A nanobody against a bacterial plasmid stabilization protein

A phenylalanine near the amino terminus of this bacterial plasmid stabilization protein offers a binder two things at once: a strand backbone to hydrogen-bond with and an aromatic ring to pack against. Here a nanobody directed at that site is edited, and each mutant is compared with the best design so far, the current lead. All structures and effects come from computation, and none has been measured in an experiment.

Target sequence: MNSAKFDPEAQAEFLSAVMYYEKCQEGLGRRFRLLVESAVQKIVESPFIYRTLKAPFRRYLLPKFPYSIIYSIEPDHIRIIAVAHNKRKPGYWSNRFQNLQKSSDK

Starting nanobody, numbered sequentially rather than by an antibody scheme: DVQLVESGGGLVQPGGSLRLSCAASESISTYFQMAWYRQGPGEQRELVAVIYMFGRTNYADSVKGRFTISRDNAKNMVYLLMSNLRPEDTAVYYCNRGRSGPWGQGTQVTVSS

In silico complex, binder last:
């Protein structure tokens, strides 16, 4: 398992958080981005060792920031489903998984 | 599965430059990373350069300062600009979104006087 794809909503959450932290303090957004990138790298390297939520979801708890990376293990890649603030409603991202399964072959 | 087609290789003299291209069959904008690898004769495939989703890059020590990876999400293209080429850069160059196959045919770079 050597690659990851972000769901569009996860990409938006990531970008929004980076922008938020940079507005809080110059350079803080960059630190957040680097930690998320490092975390995704670790998930790709060892996808099965992090906390299992309800199948198929797993959670990586980000150090130093109140965020978690929600992901699933797909046959040929890691799917990054959410970059979720820890105080948001648990499972708010769960409906994102369904729509990927309905891709058309037309 | 995405198809990735490498091009832009050729024969160059030491000190020369080449720009490699990687055309993707689908949008690459949501991929966490895209990377260039190379495999010389009798060698294992090695990572050369990586570009992350929001633009951070990393390079093998052997190519730092000489090679530049870039991406154009609108065209679904990844590039490797190679400058100040050396004979040890001779290899087949591949692009990929990870370290696993399937691999394309690659593009041959040969640096020889």
């Amino acid at each position: 398992m050597n690659s990851a794809k972000f769901d569009p909503e996860a990409q938006a959450e990531f970008l929004s958080a980076v922008m938020y932290y940079e507005k809080c303090q110059e350079g803080l957004g960059r630190r957040f981005r680097l930690l998320v990138e490092s975390a995704v790298q670790k998930i790709v390297e060892s996808p099965f060792i992090y906390r299992t939520l309800k199948a198929p979801f797993r959670r990586y708890l980000l150090p130093k920031f109140p965020y978690s990376i929600i992901y699933s293990i797909e046959p040929d890649h890691i799917r990054i489903i959410a970059v979720a603030h820890n105080k948001r409603k648990p499972g708010y991202w769960s409906n994102r998984f369904q729509n990927l399964q309905k891709s058309s072959d037309k | 599965d995405v198809q990735l087609v490498e091009s832009g290789g050729g024969l160059v003299q030491p000190g020369g430059s080449l720009r490699l291209s990687c055309a993707a069959s689908e949008s690459i904008s949501t991929y966490f990373q895209m990377a260039w690898y190379r495999q010389g004769p009798g060698e294992q495939r090695e990572l050369v350069a990586v570009i992350y989703m929001f633009g951070r890059t990393n390079y093998a020590d052997s190519v730092k300062g000489r090679f530049t990876i870039s991406r154009d999400n609108a065209k679904n293209m990844v590039y490797l600009l190679m400058s100040n080429l050396r004979p040890e850069d001779t290899a087949v160059y591949y692009c990929n979104r990870g370290r696993s196959g399937p691999w394309g045919q690659g593009t041959q770079v040969t640096v020889s006087s």

The phenylalanine is target F6. In the binder's CDR1, T30 and F32 pair their backbones with target F6 and A4, while the F32 ring lies against target A4, F6, E37 and V40. In CDR2, M53 meets target F6 and Q11, F54 covers the helical residues F14 and L15, and R56 forms a salt bridge with E37. CDR3 lies beside the target's amino terminus.

The first mutant combines T30I and Y52N and is predicted to be very harmful. In the starting design, binder T30 bonds to the backbone of target F6, and Y52 rests against target E37. The mutant cannot be placed reliably on the target, so its contacts are unknown and neither edit can be blamed alone.

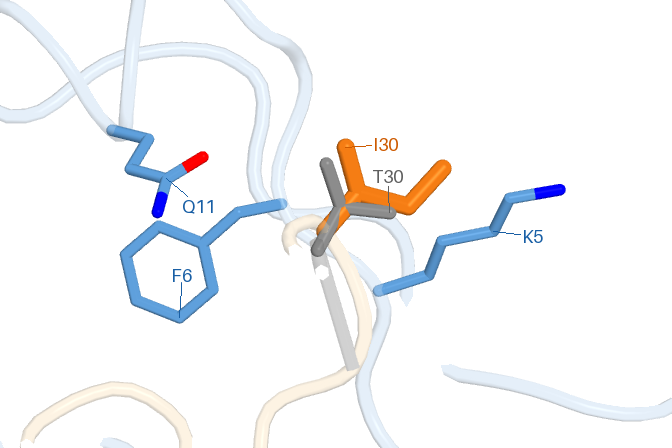
T30I near target K5, F6 and Q11, with the old side chain gray, the new one orange and target residues blue. Here and below, any dashes link polar atoms that lie close in one sampled model; the text counts only contacts that most of the models share.

Y31V is predicted to be harmless, but brings no gain and is not kept. Valine packs against target K5 as tyrosine does, which suggests that this contact needs neither an aromatic ring nor a hydroxyl.

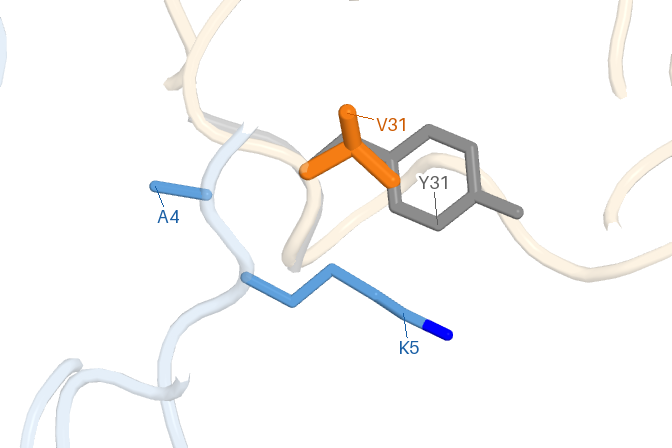
Y31V beside target A4 and K5.

With S29A and T30G together, predicted affinity rises. Binder A29 only grazes target Q11, where serine has a hydrogen bond, while G30 keeps the backbone pairing with target F6. Elsewhere, binder S100 gains a hydrogen bond to target N2, and R97 loses its packing on target S3. Smaller residues may let the loop settle more easily along the strand, though the edits cannot be credited separately. This mutant becomes the current lead.

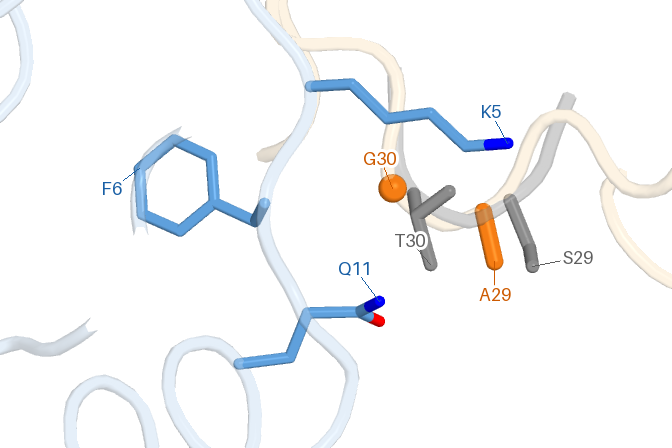
S29A and T30G with target K5, F6 and Q11.

The mutant carrying Y31S, Y52A and S100N is predicted to be severely damaging. In the current lead, these binder positions respectively pack against target K5, brush E37 and Q41, and hydrogen-bond to N2. No dependable model of the new complex emerges. Removing two aromatic side chains may cost too much surface, but the edit at 100 could also contribute.

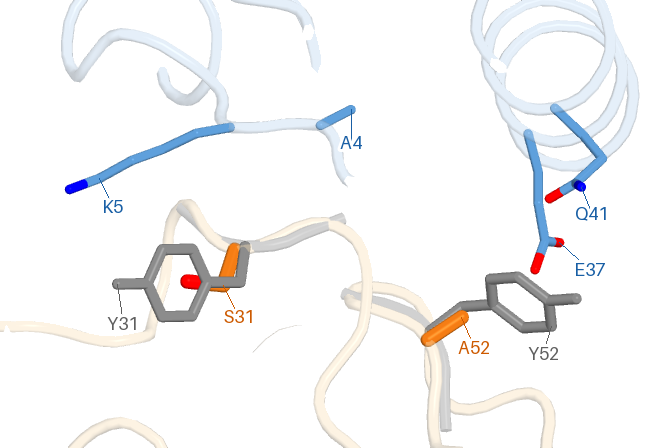
Y31S and Y52A with target A4, K5, E37 and Q41.

Combining S27F, A29L and Y31T makes predicted affinity fall steeply. Binder S27 and A29 make only glancing contact with target K5 and Q11, while Y31 packs against K5. Two bulkier residues might crowd the loop, but the mutant's position is too uncertain to show this.

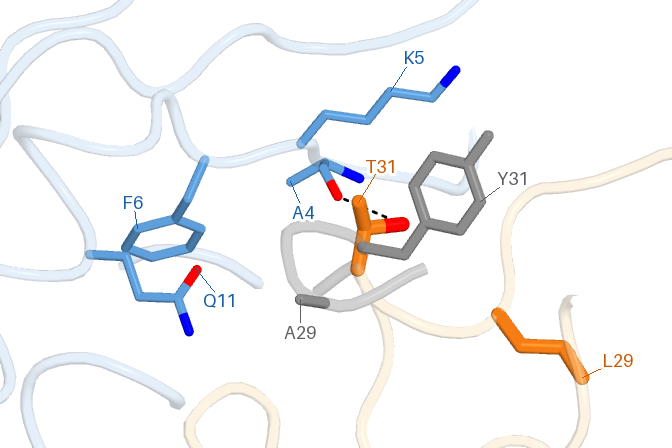
Y31T and A29L with target A4, K5, F6 and Q11.

F32V alone is predicted to be very harmful. Valine keeps the backbone bond to target A4 and still touches A4, F6 and V40, but it no longer reaches E37. Binder S100 also loses its hydrogen bond to target N2. The likely reading is that phenylalanine fills a space between strand and helix that valine is too short to span.

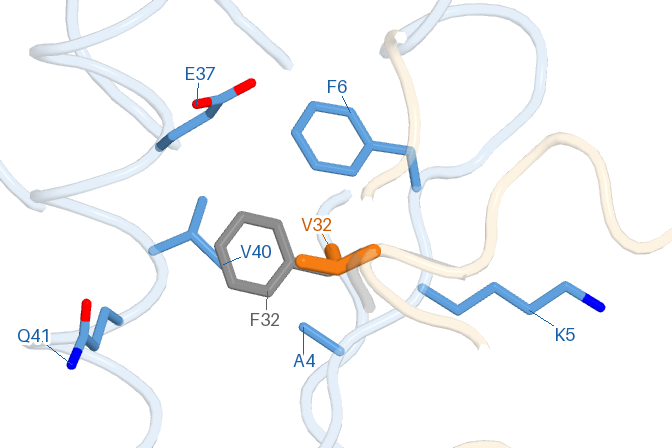
F32V among target A4, F6, E37 and V40.

A mutant with F54D, R97L and S100Q is predicted to be highly damaging. The edits replace a ring lying on target F14, an arginine paired with target D76 and a serine bonded to target N2, and the resulting complex cannot be modelled with confidence. A carboxylate on a hydrophobic patch is a plausible cause, although it is not isolated here.

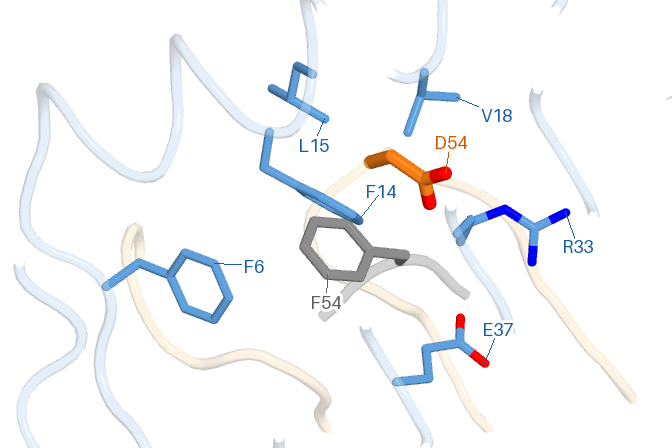
F54D facing target F14, L15, V18 and R33.

With Y31A and R99S, predicted affinity falls. Binder A31 only skims target A4 and K5, giving up the tyrosine's packing. S99 trades the arginine's packing on target N2 for a hydrogen bond involving the backbone, and binder S100 loses its own bond to N2. Shortening either side chain could account for the loss.

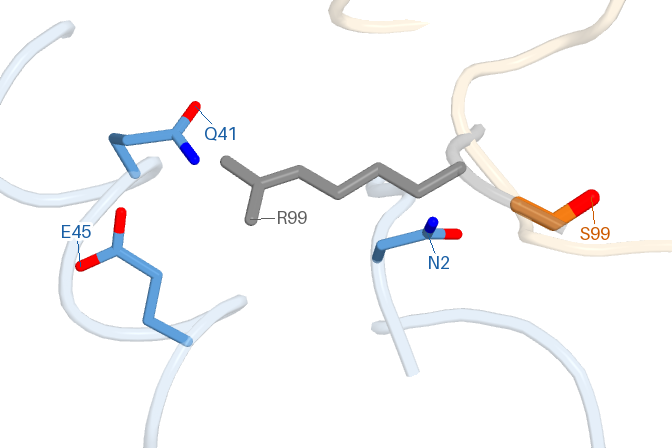
R99S near target N2, Q41 and E45.

S27G is predicted to be tolerated, with no real change, and the current lead stands. Serine and glycine alike scarcely reach target K5, so this side chain seems to contribute little. Binder R56 comes close to the similarly charged target R33 without an evident net cost.

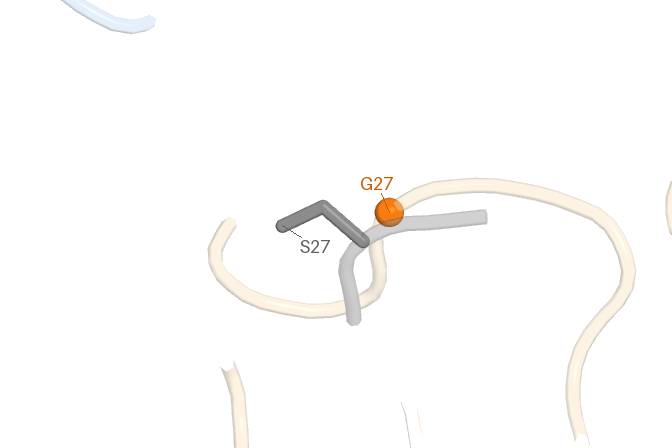
S27G, with no target residue near enough to be drawn.

Pairing S27I with F32Y is predicted to be very damaging. Binder S27 is peripheral, whereas F32 sits among target A4, F6, E37 and V40. An added hydroxyl could be hard to accommodate there, but the mutant has no trustworthy placement, and the isoleucine may share the blame.

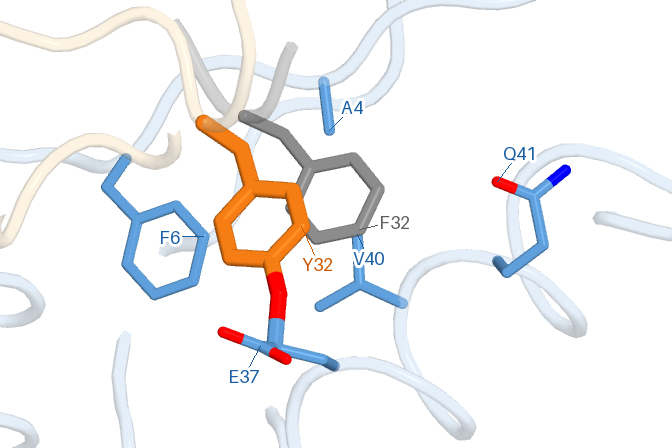
F32Y among target A4, F6, E37, V40 and Q41.

The single edit F54N makes predicted affinity fall sharply. Phenylalanine packs against target F14, and with asparagine the nanobody no longer finds a well-defined position. A small polar amide is probably a poor partner for this hydrophobic helix face, a reading that also fits the earlier mutant containing F54D.

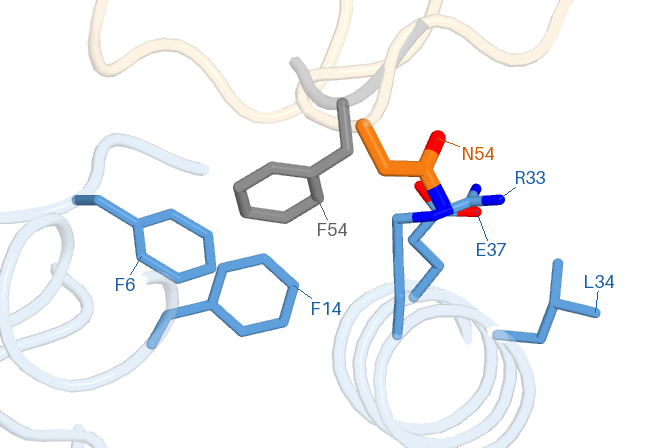
F54N, laid onto the current lead's pose, with target F6, F14, R33, L34 and E37.

G30K together with Y31A is predicted to be strongly harmful. In the current lead, binder G30 pairs with the backbone of target F6 and Y31 lies along target K5, while the mutant's contacts cannot be assigned. Lysine may crowd the strand or be repelled by K5, and alanine probably gives up packing as it does in the earlier mutant.

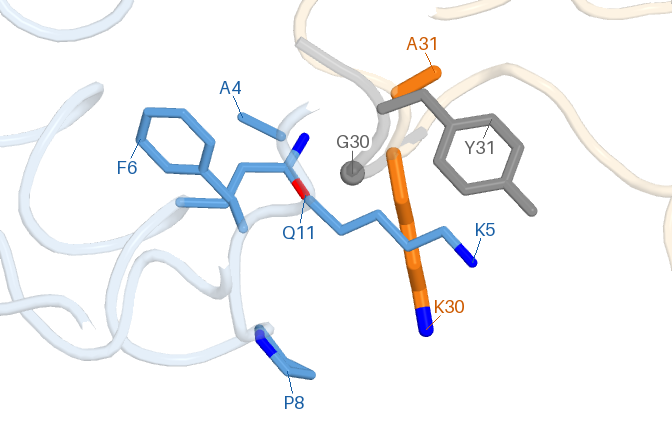
G30K and Y31A with target K5, F6, P8 and Q11.

S100G is predicted to be harmless, leaving the current lead in place. The serine's hydrogen bond to target N2 gives way to a faint touch. That bond therefore seems dispensable, and its loss is unlikely to be the main reason F32V fares so badly.

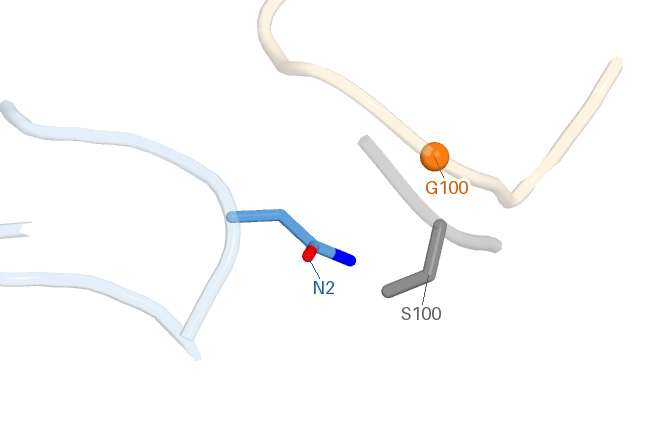
S100G beside target N2.

The single edit F54L makes predicted affinity rise sharply. Leucine keeps the contact with target F14 and adds packing against target R33. Binder R97 regains its contact with target S3, although R56 draws near the like charge of R33. Set beside F54N, this suggests that the site wants a hydrophobic residue and that a branched chain fits it better than a flat ring. F54L joins S29A and T30G in the current lead.

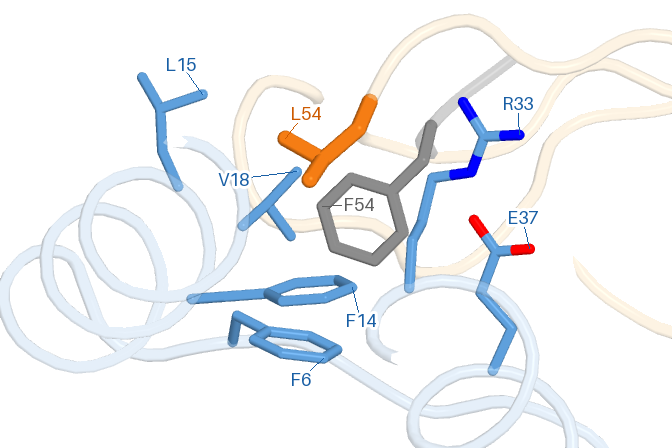
F54L facing target F14, L15, V18 and R33.

The mutant with F32K, L54D and S100R is predicted to be severely harmful. Charges replace the ring beside target F6 and V40, the leucine on target F14 and R33, and the serine bonded to target N2. No reliable complex results. Burying charge at the two hydrophobic positions is probably costly, though the separate effects are unknown.

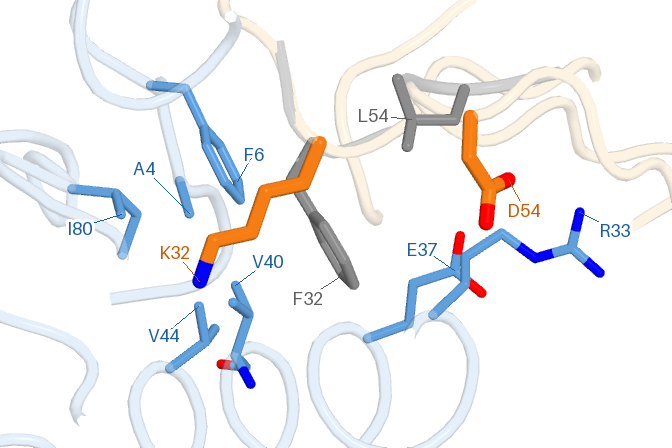
F32K and L54D, laid onto the current lead's pose, with target A4, F6, R33, E37 and V40.

Y31L, M53I and R97K together are predicted to be advantageous. Binder L31 still packs against target K5, and I53 meets target F6, Q11 and F14 as methionine does. K97 keeps the contact with target S3 but loses the salt bridge to D76. Elsewhere, binder R99 gains a backbone hydrogen bond to target N2, and E26 loses its salt bridge with target K5. These contacts do not readily explain the gain, and no edit can claim it alone. All three are kept.

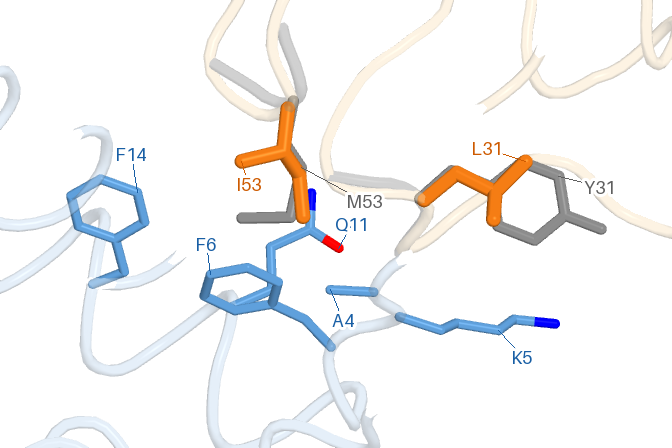
M53I and Y31L with target K5, F6, Q11 and F14.

This mutant is the best design overall. It carries S29A, T30G, Y31L, M53I, F54L and R97K, its interface is modelled with confidence, and its predicted affinity is far above that of the starting nanobody.

Final sequence: DVQLVESGGGLVQPGGSLRLSCAASESIAGLFQMAWYRQGPGEQRELVAVIYILGRTNYADSVKGRFTISRDNAKNMVYLLMSNLRPEDTAVYYCNKGRSGPWGQGTQVTVSS

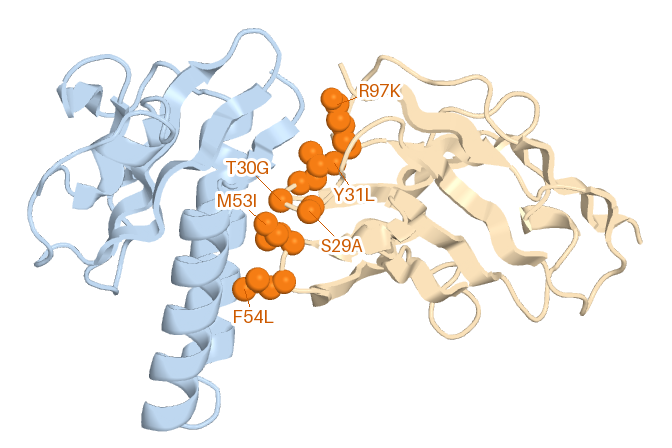
The whole final complex, with the target pale blue, the binder pale orange and the side chains that differ from the start as orange spheres.

The predictions favor a binder that pairs its backbone with target F6 and A4 through positions 30 and 32, and covers the neighboring helices with hydrophobic side chains. The clearest preferences are phenylalanine at binder position 32, reaching across to target E37 and V40, and leucine at 54, against target F14, L15 and R33. Position 31 accepts tyrosine, valine or leucine against target K5, and 53 accepts methionine or isoleucine. Small residues at 29 and 30 are favored as a pair.

Around this core, the best design keeps binder Y52 and R56 on target E37 and hydrogen-bonds to target N2 through CDR3, while the serine side chains at 27 and 100 and the salt bridges to target K5 and D76 appear expendable. The predictions argue most directly against shrinking position 32 or making 54 polar. On the weaker evidence of combined edits, they also discourage a hydroxyl or charge at 32, bulk at 29 and 30, and very small or small polar residues at 31 and 52.